# Side-chain swaps in a minibinder against a bacterial DUF1080 protein

The target was a bacterial DUF1080 domain-containing protein, and the sequence used may represent just one domain of it.

Target sequence: MNSFIGTWQDQGNAKITITGSQNFLTVTYNNGRGPFQGFEIDLTSPVINVNFTDDAPFVGVLGINNGKTQIFWINATVWTKI

The binding site lay mostly across β-strands, with loops at its margins. It combined nonpolar target residues (Phe24, Phe39, Ile41, Leu43, Val47, Pro57 and Val59) with polar ones such as Gln22, Asn23, Asn49 and Asn51. The binder was a miniprotein of 79 residues that met this surface with its first two helices and the loops beside them.

Starting binder sequence: VTYSEEEIRQGAKLIAVHAKAGQFRDRWHRRSIRRFLRRMRRQARDRRLRRAIRKLIRALRRPERFAEIDVAEYEALAQ

The predicted pose of the binder on its target:
Amino acid sequence: MNSFIGTWQDQGNAKITITGSQNFLTVTYNNGRGPFQGFEIDLTSPVINVNFTDDAPFVGVLGINNGKTQIFWINATVWTKI
Amino acid sequence: VTYSEEEIRQGAKLIAVHAKAGQFRDRWHRRSIRRFLRRMRRQARDRRLRRAIRKLIRALRRPERFAEIDVAEYEALAQ
Repeated sequence: MNSFIGTWQDQGNAKITITGSQNFLTVTYNNGRGPFQGFEIDLTSPVINVNFTDDAPFVGVLGINNGKTQIFWINATVWTKI
Repeated sequence: VTYSEEEIRQGAKLIAVHAKAGQFRDRWHRRSIRRFLRRMRRQARDRRLRRAIRKLIRALRRPERFAEIDVAEYEALAQ
């Protein structure tokens, strides 16, 4: 279904929760950063678009790496699904 | 899928912000976003919102047109 919904961990061990429905997503860090609004588009690989209002809008692509589900962001950040 | 008027307003703003930031450089990504915008536009009731979404769809045909996007227009519609 929507591969982005769930709990994620960044490279610094911050935990991030993505919720939503109908292509629209909300991104919330466990440290109080956020919430941020985004949307997903289903291409050959699913693409997520999130406006990190404390930084910049970024695009991420879903992928599998060594059996892990990851989001590869255009700013080189990687989230791993827990 | 049915979107509320508020979801359409917020979605259009979000897409305009990303496009103005230069994010949608891949043409297949822009094609999918234009299709999403068309679905939202068909459901939108407000004439100003519908017209604004059409302008955004047109701007998303090529990255060279992203400068045409007036983000403030979409922010105002999403208030």

All structures and effects on binding described here came from structure prediction, not from experiments at the bench. Each mutant was built on the running best and compared with it.

## F36H

Replacing binder Phe36 with histidine made predicted affinity far lower. From helix 2, the phenyl ring had rested against target Asn23, Phe24, Phe39 and Ile41, whereas the mutant could not be placed on the target with confidence. Histidine is also a flat ring, but it is smaller and much more polar, which probably suited this largely hydrophobic patch poorly.

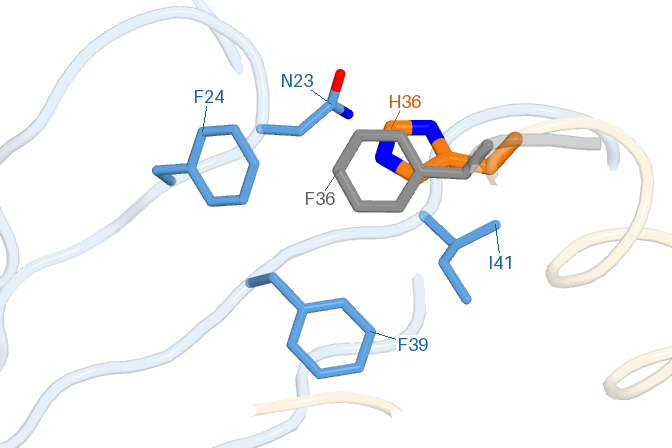
The F36H swap, with the old side chain in gray, the new one in orange, and target Asn23, Phe24, Phe39 and Ile41 in blue. Here and below, any dashes link polar atoms that lie close in one sampled model; the text goes by what most predictions agree on, which may be fewer bonds.

## Y3R

The Y3R mutant was a poorer predicted binder. Tyr3, in the binder's N-terminal loop, had lain against target Gln22 and Phe24 and formed a hydrogen bond with target Asn23. No reliable complex emerged with arginine. Although it can donate hydrogen bonds, its flexible, charged side chain was presumably a poor substitute for a ring beside the target's phenylalanine.

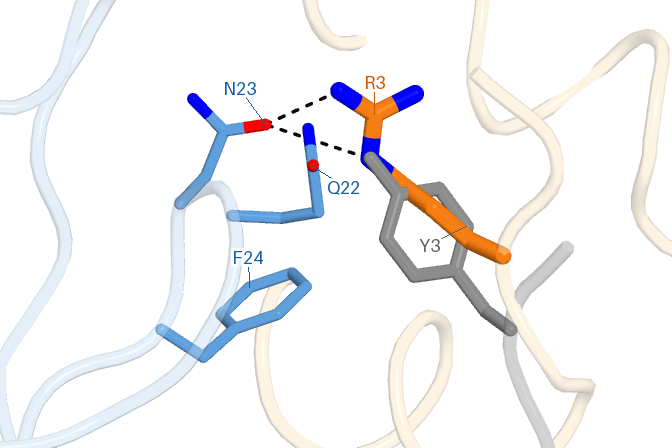
Y3R beside target Gln22, Asn23 and Phe24.

## T2E

The T2E swap left predicted affinity about the same and was not kept. Threonine and glutamate alike only grazed target Gln22 from the binder's N-terminal loop, so the added charge probably had little to act on. Elsewhere, the hydrogen bond between binder His29 and target Asn49 disappeared without an evident net cost.

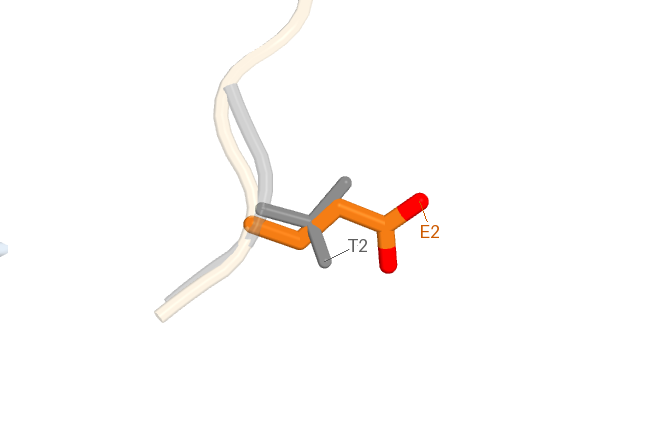
T2E, with no target residue close enough to be drawn.

## Q23G

Q23G was predicted to weaken binding. Binder Gln23, in the loop between helices 1 and 2, had hydrogen-bonded to the backbone of target Pro57 and touched target Val59. The mutant's placement was uncertain. Glycine removes the side chain and also loosens the backbone, and either effect could have contributed.

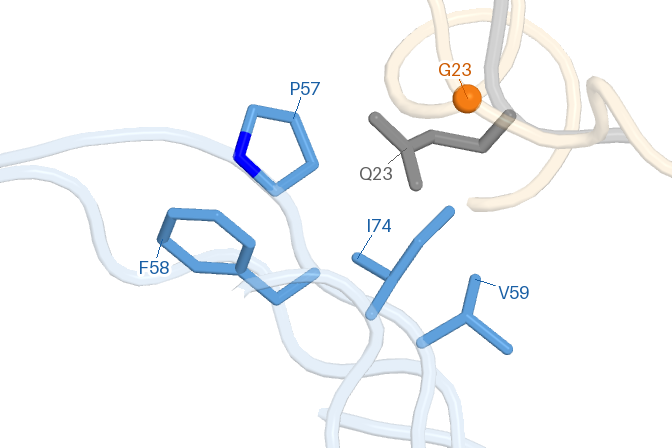
Q23G near target Pro57, Phe58, Val59 and Ile74.

## H29L/S32A

The double swap H29L/S32A was favored by the calculation and became the running best. Both positions sat in binder helix 2. His29 had contacted target Leu43, Val47 and Val59, with a hydrogen bond to Asn49. Leucine gave up that bond and the Val59 contact, settling among target Ile41, Leu43 and Val47. Binder Ala32 touched target Leu43, just as serine had.

Nearby, the binder's own Phe24 picked up target Val59, while binder Ile33 lost contact with target Phe39. Nonpolar side chains plausibly matched this aliphatic patch better, though this mutant alone could not apportion the gain between the swaps.

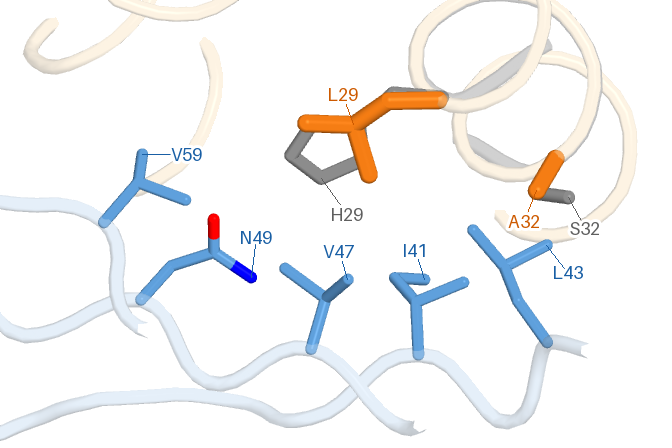
H29L/S32A with target Ile41, Leu43, Val47, Asn49 and Val59.

## H18T

With H18T, the design was expected to be a much weaker binder. His18 had reached from binder helix 1 to target Asn49, Val50, Asn51 and Pro57, and had hydrogen-bonded to the backbone of target Val50 and Phe58. The mutant yielded no trustworthy binding geometry. An imidazole can donate and accept hydrogen bonds on opposite sides of its ring, and threonine was probably too short to bridge the same backbone groups.

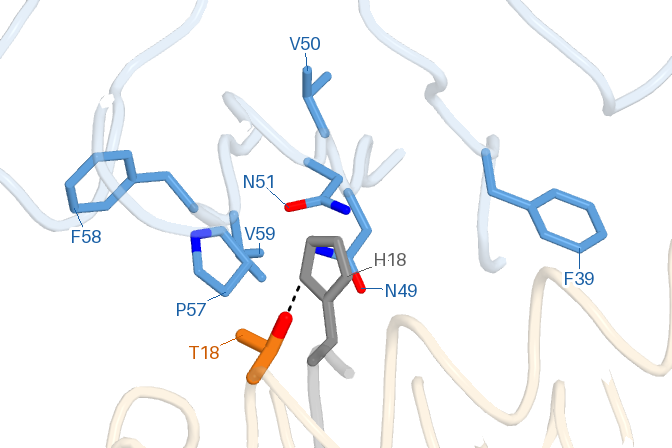
H18T among target Phe39, Asn49, Val50, Asn51, Pro57, Phe58 and Val59.

## I33K

Predicted affinity was far lower for I33K. In the running best, Ile33 of binder helix 2 leaned on target Ile41, but with lysine the arrangement of the two proteins became uncertain. The likely difficulty was bringing a charge, which prefers to stay hydrated, into a hydrophobic contact.

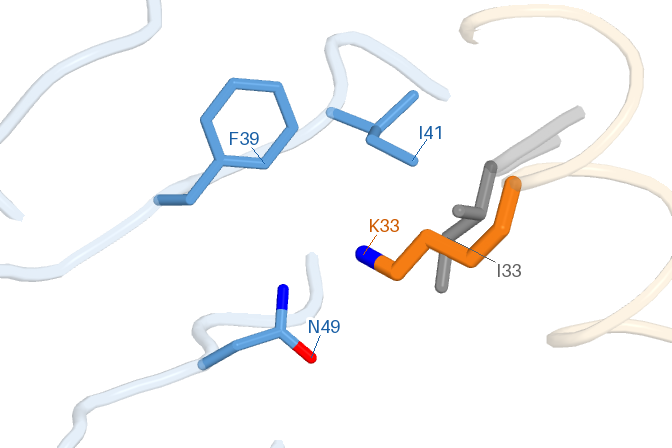
I33K facing target Phe39, Ile41 and Asn49.

## Q23H

The calculation strongly disfavored Q23H. The binder's loop glutamine had lain against target Pro57 and Val59 while hydrogen-bonding to the Pro57 backbone, and the mutant gave no dependable complex to compare. Histidine can donate a hydrogen bond too, but its rigid ring may not have fitted. Together with the glycine result, this suggested that glutamine's reach and slender shape both mattered.

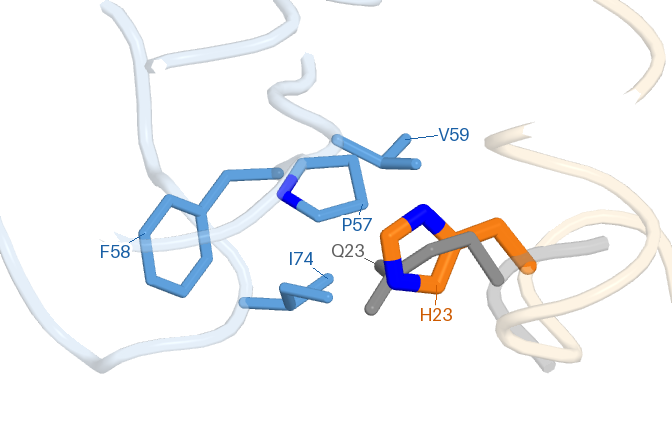
Q23H alongside target Pro57, Phe58, Val59 and Ile74.

## F36L

F36L gave a poorer predicted binder. Where binder Phe36 had spanned target Asn23, Phe24, Phe39 and Ile41, leucine reached only Ile41, and binder Phe24 also lost target Val59. New contacts from binder Tyr3 to target Asn23 and from binder His18 to target Phe39 did not make up the difference. Hydrophobicity alone seemed insufficient here without the breadth of a phenyl ring.

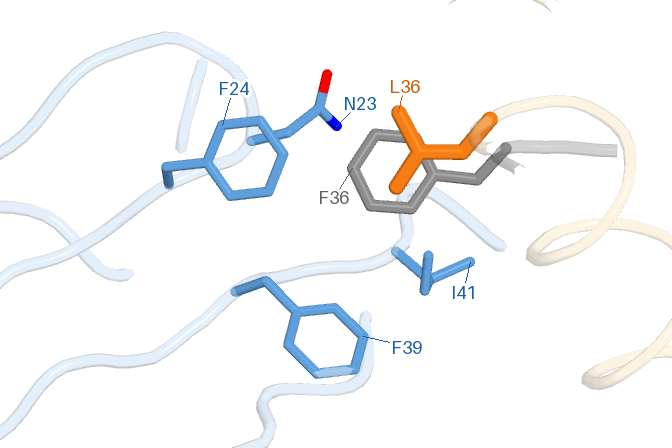
F36L with target Asn23, Phe24, Phe39 and Ile41.

## H18M/L29I

Together, H18M/L29I were predicted to weaken binding. Binder Met18 still touched target Asn49, Val50, Asn51 and Pro57, but lacked histidine's hydrogen bonds to the target backbone. Binder Ile29 kept target Ile41 and lost Leu43 and Val47, perhaps because isoleucine branches closer to the helix than leucine does.

The surroundings shifted as well. Binder Ala32 gained target Ile41 and binder Ile33 regained target Phe39, while binder Val17 parted from target Pro57 and binder Phe36 from target Ile41. Either swap, or both, could have caused the decline.

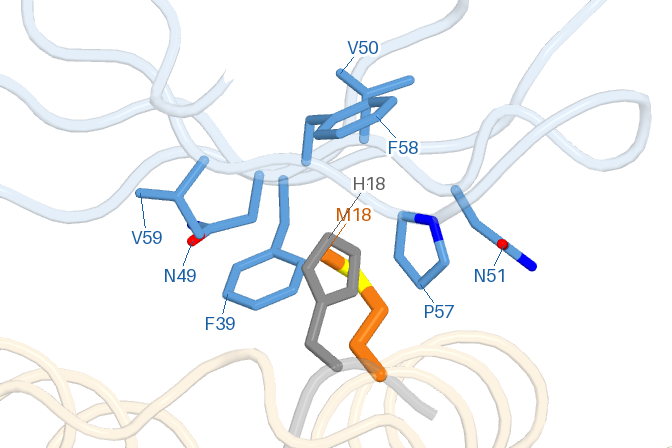
The H18M swap amid target Phe39, Asn49, Val50, Asn51, Pro57, Phe58 and Val59.

## I69V

Predicted affinity was higher with I69V, which joined H29L/S32A in the running best. The swap trimmed one carbon from a side chain in a loop toward the binder's C-terminus. Neither isoleucine nor valine touched the target consistently, so the contacts did not explain the gain.

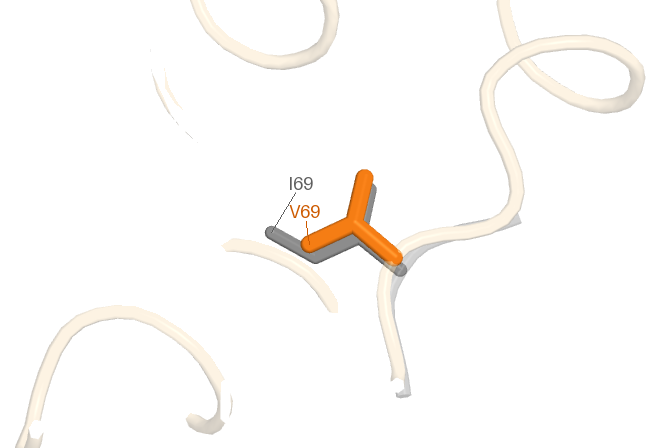
I69V, with no target residue near enough to appear.

## A21I

The A21I mutant was expected to be a far weaker binder. Ala21, in binder helix 1, had sat against target Pro57, and with isoleucine no convincing docked arrangement was found. A space that suited a methyl group probably could not take a bulky, branched side chain.

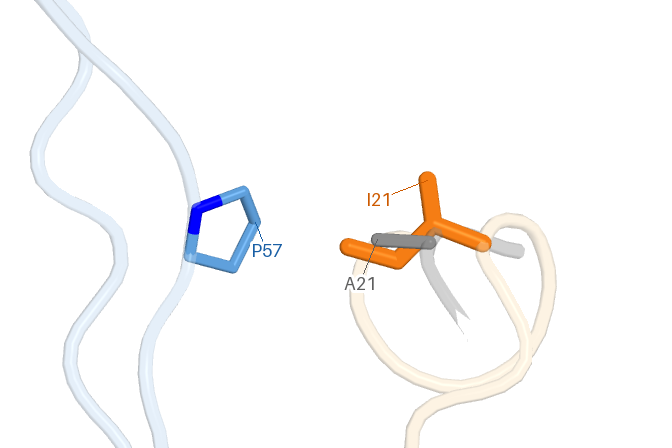
A21I next to target Pro57.

## F36W

F36W was heavily disfavored by the calculation. Binder Trp36 met the same target residues as phenylalanine had (Asn23, Phe24, Phe39 and Ile41), although binder Leu29 lost target Leu43. That loss hardly explained so large a drop. The bigger indole may have strained the seating of helix 2 even while keeping its neighbors.

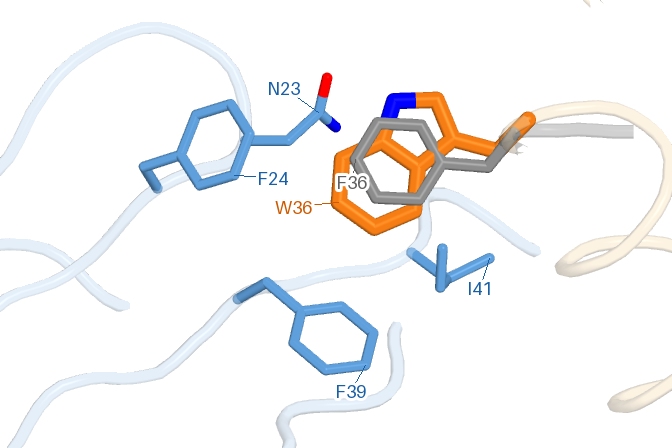
F36W against target Asn23, Phe24, Phe39 and Ile41.

## G11H

G11H was predicted to weaken binding greatly. Gly11 in binder helix 1 had only brushed target Phe24, yet the histidine mutant could not be positioned reliably. A glycine with so little contact can still mark a point of close approach, and a ring here probably collided with the target.

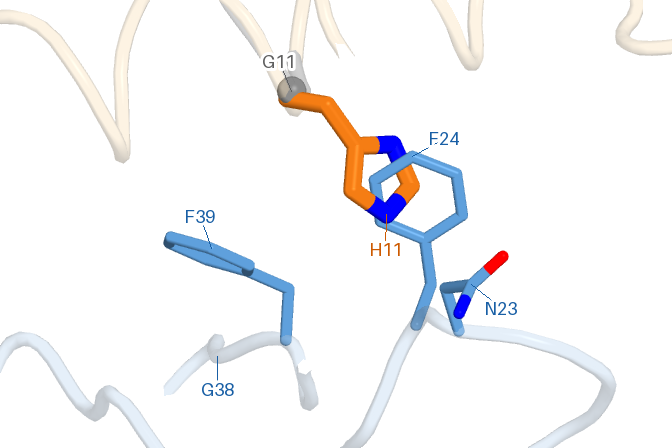
G11H laid onto the earlier design's pose, with target Asn23, Phe24, Gly38 and Phe39.

## I15M

I15M produced a much poorer predicted binder. Ile15 of binder helix 1 had pressed against target Phe39, whereas methionine left the binding mode unresolved. Both residues are hydrophobic, so the difference more likely lay in shape, with compact, branched isoleucine fitting better than a longer, flexible chain.

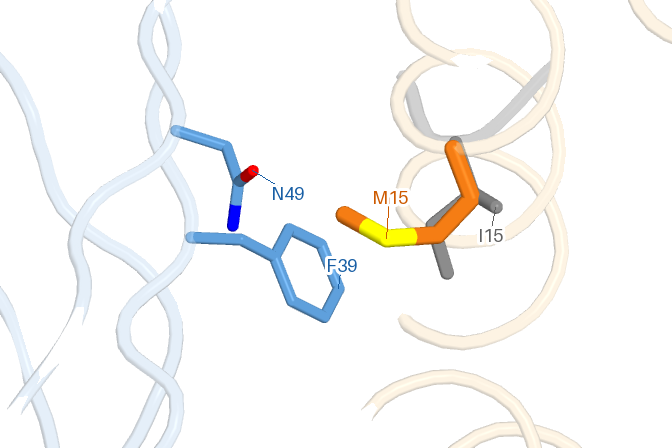
I15M near target Phe39 and Asn49.

## L29H

Restoring histidine with L29H lowered predicted affinity. Binder His29 recovered its hydrogen bond to target Asn49 and its contact with Val59, and kept Leu43 and Val47, but it did not reach Ile41. Binder Phe24 also lost target Val59. Because binder Ala32 stayed in place, this mutant isolated position 29 and showed that leucine was favored in its own right. Its hydrophobic packing apparently outweighed histidine's hydrogen bond.

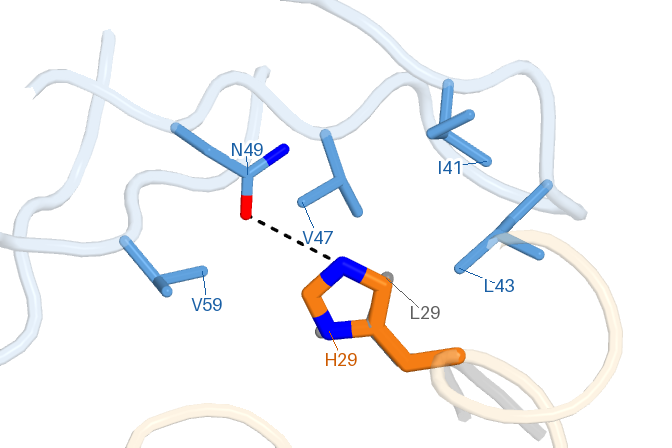
L29H among target Ile41, Leu43, Val47, Asn49 and Val59.

## K13Y

The K13Y mutant was expected to be a stronger binder and became the running best. Lys13, in binder helix 1, had made no lasting contact with the target, and tyrosine just skimmed target Asn51. The ring may have covered a little more of the interface rim, but so light a touch did not fully account for the gain.

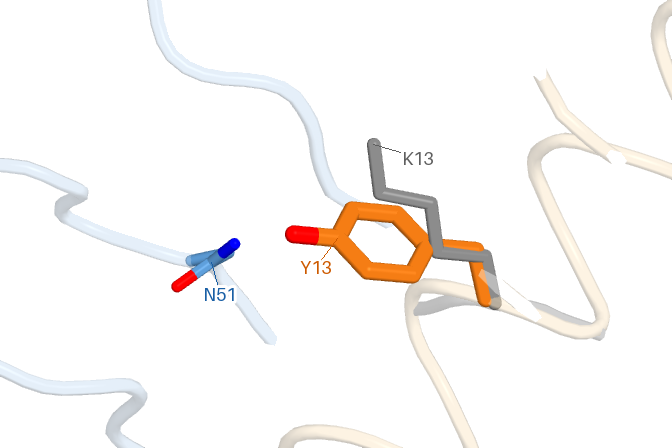
K13Y beside target Asn51.

## K13Y/H29L/S32A/I69V

The best design overall carried K13Y/H29L/S32A/I69V. Its predicted affinity was far higher than that of the starting design, and its interface was modelled with confidence.

Final binder sequence: VTYSEEEIRQGAYLIAVHAKAGQFRDRWLRRAIRRFLRRMRRQARDRRLRRAIRKLIRALRRPERFAEVDVAEYEALAQ

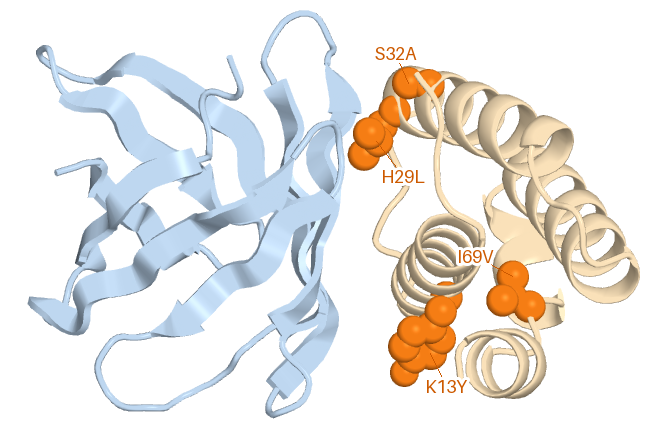
The whole final complex, with the target in pale blue, the binder in pale orange and the side chains of K13Y/H29L/S32A/I69V as orange spheres.

## What this target wants from a binder

The predictions favored closely fitted hydrophobic side chains over the target's Phe24, Phe39, Ile41, Leu43 and Val47. On the binder, that meant phenylalanine at 36, leucine at 29 and isoleucine at 15 and 33. They also favored polar groups with the reach to form particular hydrogen bonds: binder His18 and Gln23 to the target backbone, and binder Tyr3 to target Asn23. Where helix 1 passed close to the target, at binder Gly11 and Ala21, small residues were preferred.

The calculations argued against bulk at binder positions 11 and 21, charge at 3 and 33, histidine at 29 and 36, and giving up the backbone hydrogen bonds at 18 and 23. Even the conservative-looking I15M, F36L and F36W were disfavored, so shape appeared to matter alongside hydrophobicity. Outside the main interface, binder Tyr13 and Val69 were favored for reasons the contacts left open, while Ala32 was carried along without a test of its own.